# Side-chain requirements for a minibinder against SpiA

A binder that lies against a helical protein surface has to cover exposed hydrocarbon while providing partners for the polar and charged groups beside it. This problem was posed here by SpiA, the sakacin P immunity protein from Lactobacillaceae, and the starting design was a helical minibinder of 91 residues. All structures and all shifts in binding came from computation, not experiment.

Target sequence: MKWYSGGSERSEQAIITIKALLTDLQDASKGPALQTVLTTYQAELESKKASVPLILSRLNLAIANALQEDGLTLSAAQSEQVKAITALSNIRYGY

Starting binder sequence: SLRRRYQRELRRIMRQQLNYISSLEAAEAAGEVDVEAARATFRRIERAYRRLIRRSRRDGFSDITDFAEFLLDNLINLFAAWEAEVAEASQ

This is the structural model for those sequences.
Amino acid sequence: MKWYSGGSERSEQAIITIKALLTDLQDASKGPALQTVLTTYQAELESKKASVPLILSRLNLAIANALQEDGLTLSAAQSEQVKAITALSNIRYGY
Amino acid sequence: SLRRRYQRELRRIMRQQLNYISSLEAAEAAGEVDVEAARATFRRIERAYRRLIRRSRRDGFSDITDFAEFLLDNLINLFAAWEAEVAEASQ
């Protein structure tokens, strides 16, 4: 058994929010670097081959970099989705 | 310029954080997790971010300060969550 637990609830919520944000960006034909990041990390979370905290941390940094590359101004709804993804790495919840 | 110096330092520390995450992934894949070494590296990167935050805030570079604070929060949350998962896996 791999010794990282997988954090299944956080992973599932991340995947849901990633899919919603990706659909919005694709419909608007905006954010190519961000779309690539979201697609890549959705696949990694679904594969369950690495620790969820490490995946989420890399995702947060990749999102920040992609927003700068795209020069993207997010809608209010999109901004809340990014904040929701970022917040999943916060462990103060439930301890 | 002073702004460019802080921007270079920010990029340097961010690269250290990315390398750190990669090293934790490699350690997990190899089954060679060393929590004390990981904590020591976390603290070194944390100190670098806190120095940059203090200096950039003092000099009025709020954009650099805010981004560095975001990256530091990400590092802190990463280490806390990773350490907890490592402890759970060892039970």

Each variant was built on, and compared with, the best design so far, initially the starting binder. All mutations were in the binder.

## 1. N77Y/L78V/A89G

In binder helix 3, Asn77 rested on target Asn90, Leu78 lay against target Pro53, Leu54 and Ser57, and Ala89 had no steady contact. Computed binding went down, and no reliable pose emerged. The shorter valine may have underfilled the space left by leucine, but the three mutations could not be separated.

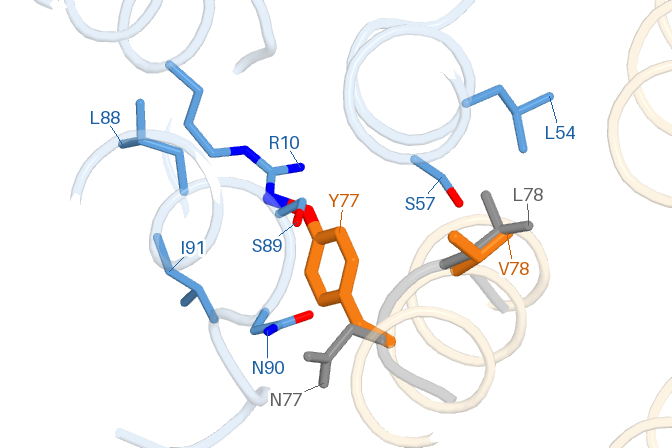
N77Y and L78V near target Leu54, Ser57 and Asn90, with old side chains in gray, new ones in orange and target residues in blue. These views use one predicted model apiece and draw its polar contacts as dashes; a bond that most other predictions lack is treated as absent in the text.

## 2. I21K/N74Y

Ile21, in binder helix 1, lay against target Ser57 and Arg58. Asn74, in helix 3, hydrogen-bonded to target Asn60 and to both the side chain and backbone of Ser57, and touched Leu61. Computed binding fell steeply, leaving the pose uncertain. Lysine would bring a positive charge near Arg58, and tyrosine could hardly reproduce the amide's compact hydrogen bonding.

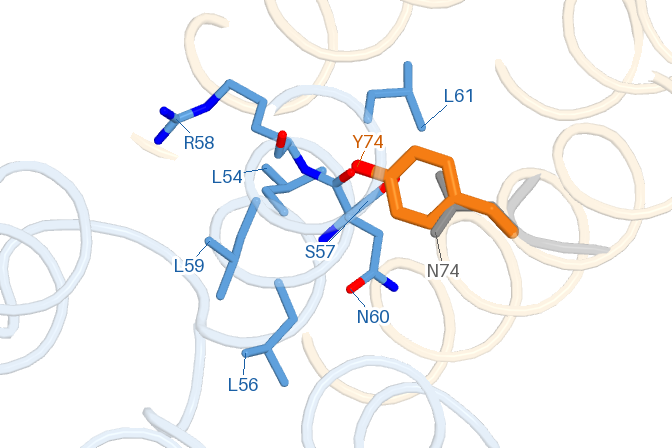
N74Y, superposed on the earlier design's pose, near target Ser57, Asn60 and Leu61.

## 3. E28I

Glu28, in binder helix 1, formed a hydrogen bond to target Ser51. Computed binding was essentially unchanged, and the mutation was not kept. Ile28 only grazed target Leu54, and the bond from binder Asn74 to target Asn60 also disappeared. The Ser51 bond therefore seemed dispensable in this design.

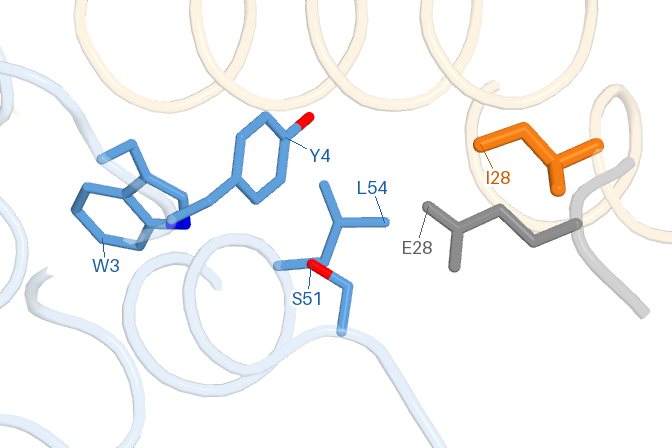
E28I near target Trp3, Ser51 and Leu54.

## 4. I21L/E28D/G31A

Binder Ile21 contacted target Ser57 and Arg58, Glu28 bonded to target Ser51, and the loop residue Gly31 had no regular partner. These conservative mutations lowered computed binding and gave no dependable pose. Since position 28 had tolerated isoleucine, altered branching at 21 or a stiffer loop were plausible causes, though aspartate was not excluded.

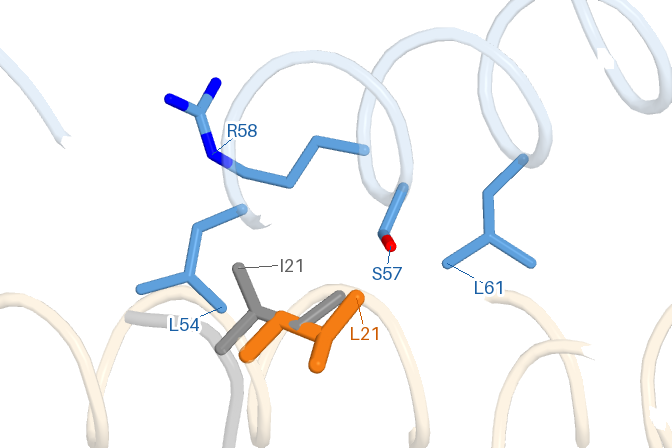
I21L near target Ser57, Arg58 and Leu61.

## 5. L78R/E85L

Binder Leu78 covered target Pro53, Leu54 and Ser57, while Glu85, further along helix 3, also touched Pro53. Computed binding went down sharply, and the binder could not be placed with confidence. Burying arginine against a largely nonpolar patch was probably costly, although E85L may have contributed.

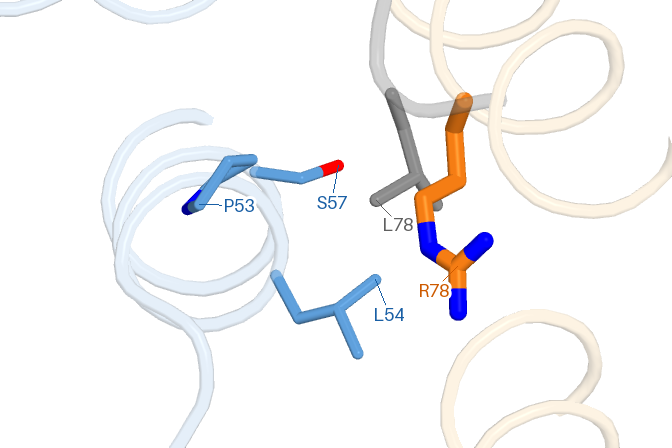
L78R near target Pro53, Leu54 and Ser57.

## 6. N74Y

Here only binder Asn74, the hydrogen-bonding partner of target Ser57 and Asn60, was replaced. The drop in computed binding was large, again without a reliable pose. This mutation was thus enough to account for the result of variant 2, which left the effect of I21K unknown. A bulky ring probably could not fit where the small amide met the target helix.

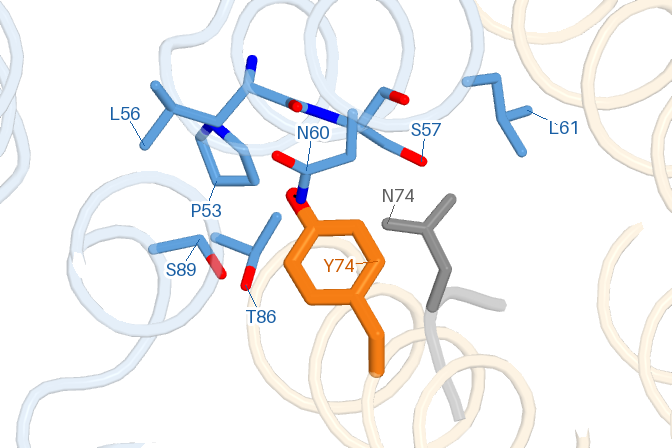
N74Y near target Ser57, Asn60 and Leu61.

## 7. E28D/F70Y/N77F

Binder Glu28 bonded to target Ser51, while in helix 3 Phe70 leaned on target Thr86 and Asn77 on target Asn90. Computed binding declined, and the pose was unresolved. As in variant 1, an aromatic ring at 77 may have suited its polar neighbor poorly, but it was never tested alone.

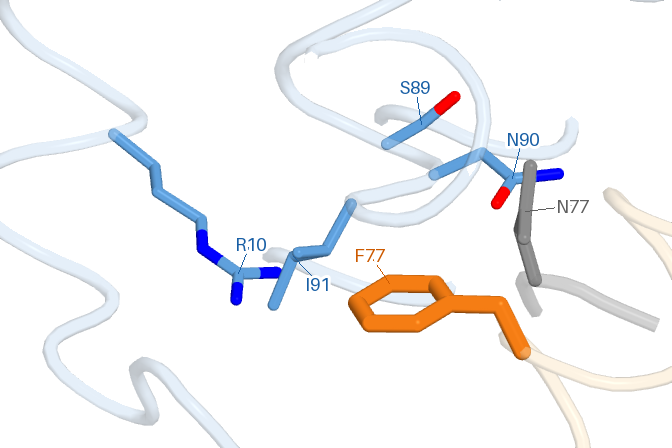
N77F near target Ser89, Asn90 and Ile91.

## 8. F67Y/N74D/N77L

Binder Phe67, in helix 3, covered target Ala64; Asn74 bonded to target Ser57 and Asn60; and Asn77 touched target Asn90. The variant had lower computed binding and no trustworthy pose. Aspartate retains the shape of asparagine but cannot donate a hydrogen bond to a backbone carbonyl, which offered one explanation among several.

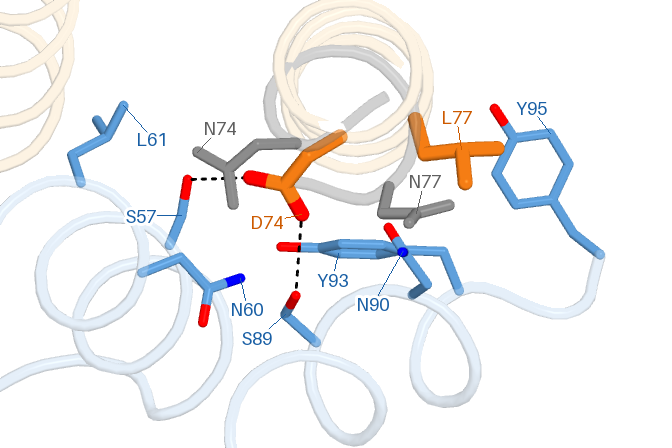
N74D and N77L near target Ser57, Asn60 and Asn90.

## 9. V33S/F67M/A81E

The binder's loop residue Val33 had no steady contact, Phe67 lay on target Ala64, and Ala81, in helix 3, on target Pro53. Computed binding went up substantially, and this variant became the best design so far.

Glu81 kept the Pro53 contact and added a salt bridge to target Arg10. Met67 still covered Ala64, and Ser33 made no lasting contact. Elsewhere, binder Leu18 reached target Arg58, and Phe70 and Asn74 settled against target Asn60, while Asn74 lost target Leu61 and Trp82 lost target Leu54. The new charge pair was an attractive explanation, though flexible methionine may also have helped the helix seat itself.

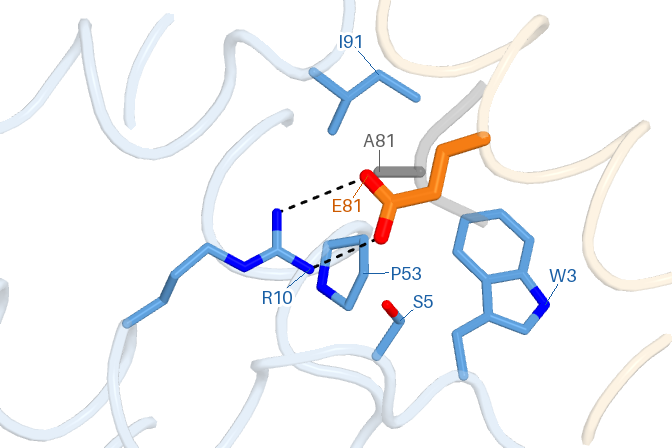
A81E near target Arg10 and Pro53.

## 10. E25H

Glu25, in binder helix 1, touched target Leu54 and formed a salt bridge with target Arg58, although it also lay near the like-charged target Glu44. Computed binding fell markedly. His25 retained only Leu54, and binder Leu18, Leu24 and Glu28 lost contacts. New ones, from binder Arg11 to target Gln68 and from Glu85 to target Lys2, did not compensate. A mostly neutral histidine presumably could not replace the carboxylate that held Arg58.

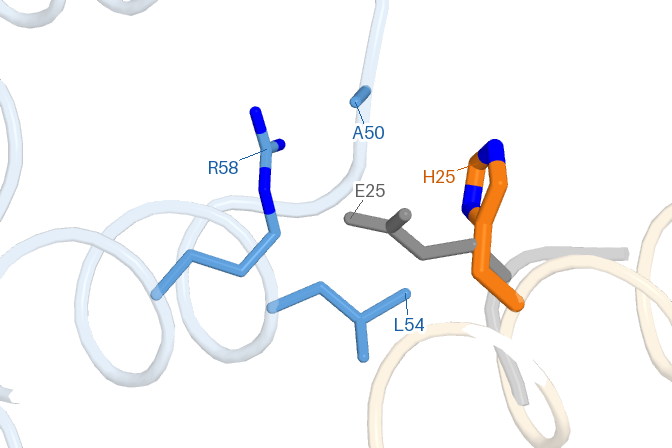
E25H near target Leu54 and Arg58.

## 11. I21A/L24I

In binder helix 1, Ile21 met target Ser57 and Arg58, and Leu24 met target Leu54. A large decrease in computed binding followed. Neither new residue kept a steady contact, and binder Leu18, Glu28 and Leu78 each lost one. Alanine was probably too short and isoleucine differently branched, loosening this stretch of the interface.

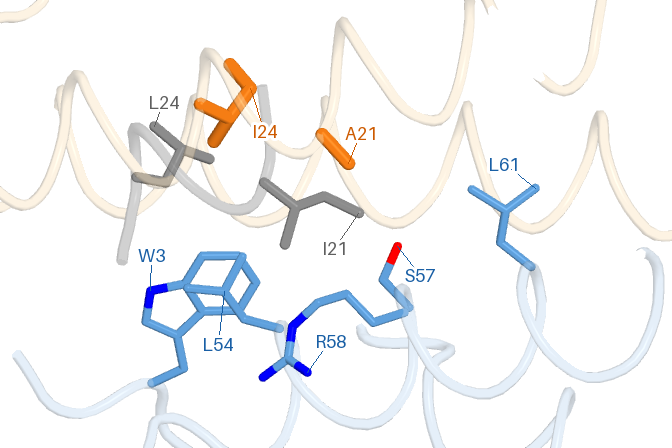
I21A and L24I near target Leu54, Ser57 and Arg58.

## 12. G31F

Gly31, in the loop after binder helix 1, had no consistent contact with the target. With phenylalanine there, computed binding went far down and no pose was convincing. The contacts did not explain this, although a large ring may have crowded the target's N-terminus.

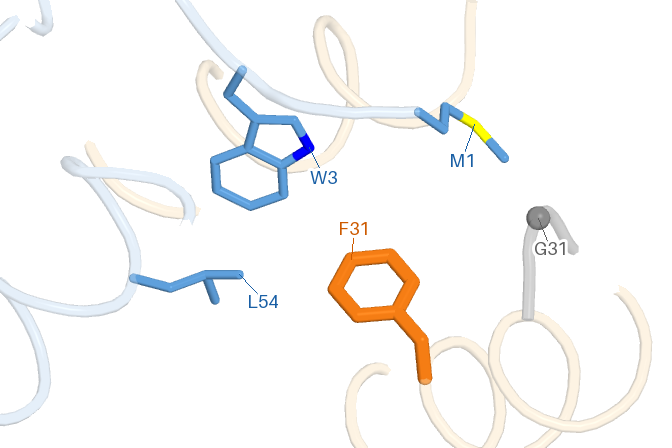
G31F, superposed on the earlier design's pose, near target Met1, Trp3 and Leu54.

## 13. F70H

Binder Phe70 spanned target Asn60 and Thr86. Histidine brought computed binding down. It touched only Thr86, and target Ser57 lost both its hydrogen bonds to binder Asn74 and its contact with binder Leu78. The larger, less polar phenyl ring may have held helix 3 in position for these interactions.

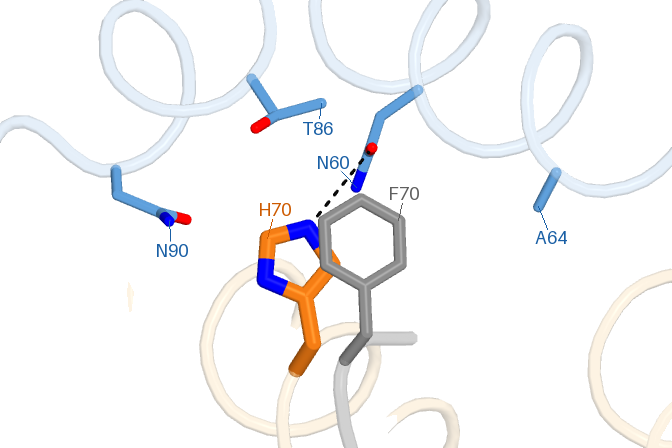
F70H near target Asn60, Ala64 and Thr86.

## 14. M14F

Met14, in binder helix 1, lay against target Leu61 and Asn65. Computed binding rose, and the mutation was carried forward. Phe14 kept both partners, and binder Ile21 and Asn74 now also touched Leu61, although Leu18 left target Arg58. The broad, rigid ring probably helped enclose the exposed leucine.

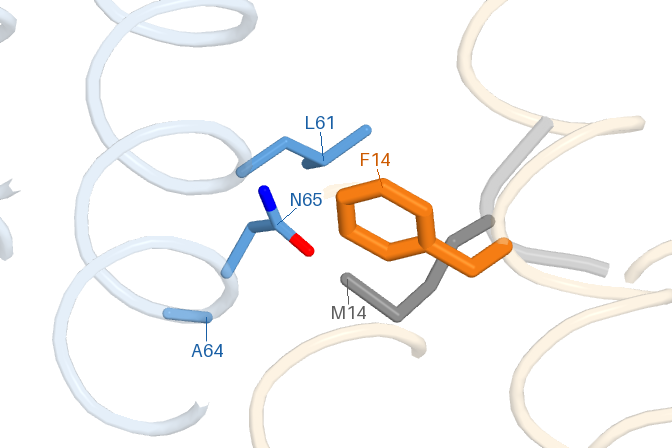
M14F near target Leu61, Ala64 and Asn65.

## 15. L24V/E88D

Binder Leu24 contacted target Leu54, whereas Glu88, late in helix 3, had no steady partner. The pair reduced computed binding. Val24 still touched Leu54, and Asp88 found no partner; binder Leu78 gained target Pro53 while Phe14 lost target Asn65. These shifts gave no clear cause. As in variant 11, a β-branched residue at 24 may have fitted less well, and both replacements favor helices less.

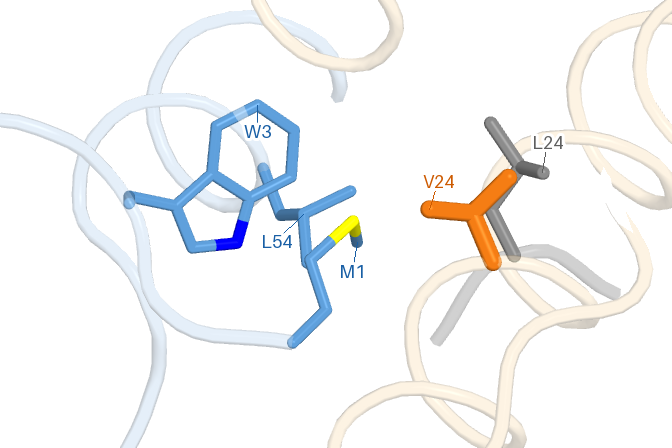
L24V near target Met1, Trp3 and Leu54.

## 16. E28R/L71F/L78F

Binder Glu28 by now only brushed target Ser51 and Leu54. In helix 3, Leu71 lay on target Leu61, and Leu78 on target Leu54 and Ser57. Computed binding dropped heavily, with no credible pose. The two added rings may have overfilled the interface, though the charge reversal could also have been responsible.

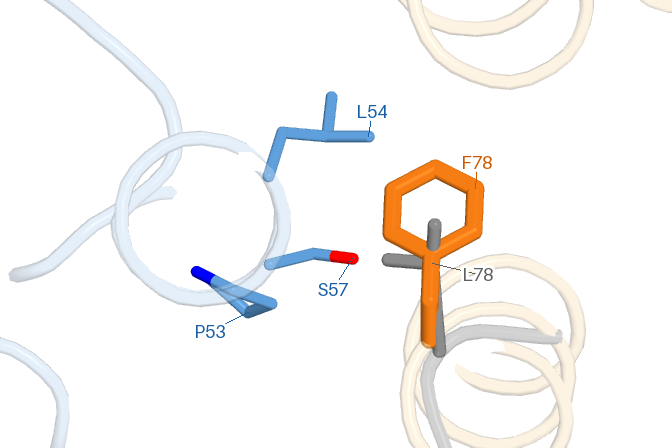
L78F, superposed on the earlier design's pose, near target Pro53, Leu54 and Ser57.

## 17. G31D/W82Y

Neither binder Gly31 in the loop nor Trp82 in helix 3 had a steady target contact. Computed binding went up, making this the best design so far.

Asp31 hydrogen-bonded to the backbone of target Met1, and Tyr82 lay against target Met1 and Trp3. Binder Glu28 bonded to the Trp3 backbone, Glu85 met target Tyr4 and Val86 met Met1, while Phe14 lost target Asn65. The gain probably came from engaging the target's N-terminal loop, but could not be assigned to either mutation alone. Unlike phenylalanine at 31, aspartate offered a small hydrogen-bond acceptor.

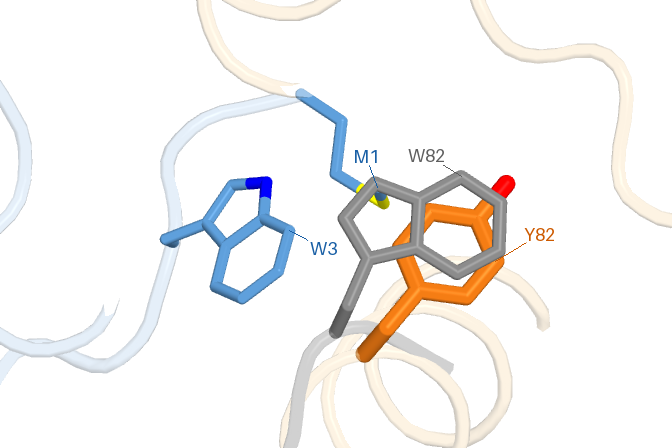
W82Y near target Met1 and Trp3.

## 18. E25A/E81A

Binder Glu25 paired with target Arg58 and touched Leu54, while Glu81 paired with target Arg10 and touched Pro53. Computed binding decreased steeply. Both salt bridges vanished: Ala25 kept only Leu54, and Ala81 merely skimmed target Trp3, Pro53 and Ile91. Binder Leu24 also lost Leu54, and Glu28 lost Trp3. The result agreed with variant 10 on the value of Glu25, but did not isolate Glu81.

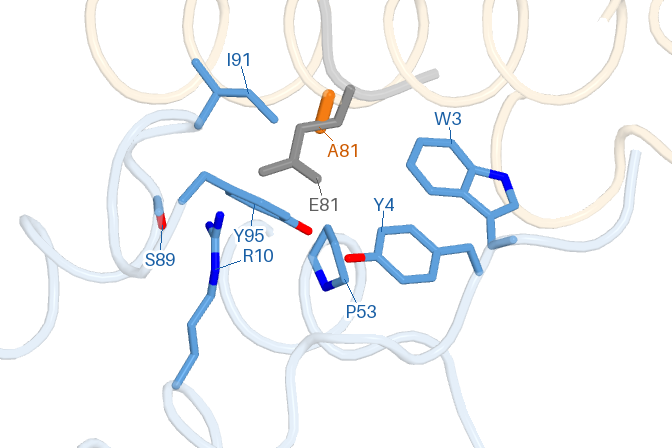
E81A near target Trp3, Arg10, Pro53 and Ile91.

## What the predictions favored

The best design overall was variant 17, carrying M14F/G31D/V33S/F67M/A81E/W82Y. Its interface was modelled with confidence, and its computed binding was far above that of the start.

Final binder sequence: SLRRRYQRELRRIFRQQLNYISSLEAAEAADESDVEAARATFRRIERAYRRLIRRSRRDGFSDITDMAEFLLDNLINLFAEYEAEVAEASQ

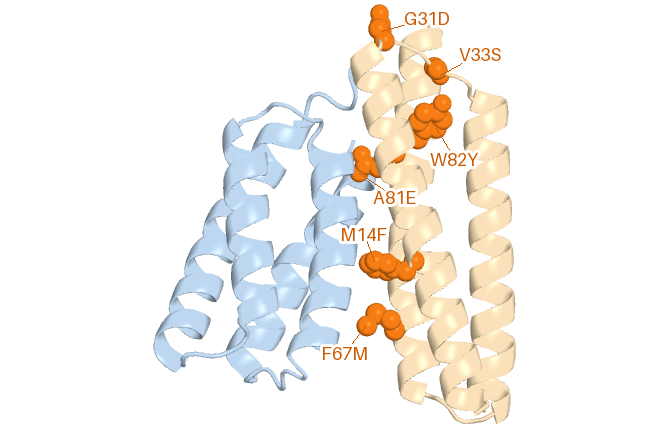
The final complex, with the target in pale blue, the binder in pale orange and side chains that differ from the start as orange spheres.

The predictions favored closely fitted nonpolar cover for two target leucines. Binder Phe14, Leu18, Ile21 and Leu71, together with Gln17, surrounded Leu61, while Leu24 and Leu78 covered Leu54. Alongside them, binder Asn74 supplied a small amide for target Ser57 and Asn60, with the Phe70 ring next to it.

Target Arg58 and Arg10 were best met by glutamates at binder positions 25 and 81, with the more direct evidence for 25. The target's N-terminal loop offered further contacts to a small acceptor at 31 and a tyrosine at 82, although these were tested only together.

The clearest things to avoid were a bulky ring at 74 or 31, histidine in place of Phe70, and loss of the acid at 25. Variants that replaced Ile21, Leu24, Asn77 or Leu78 also had lower computed binding, but each carried other mutations, so the case for keeping those residues was more tentative.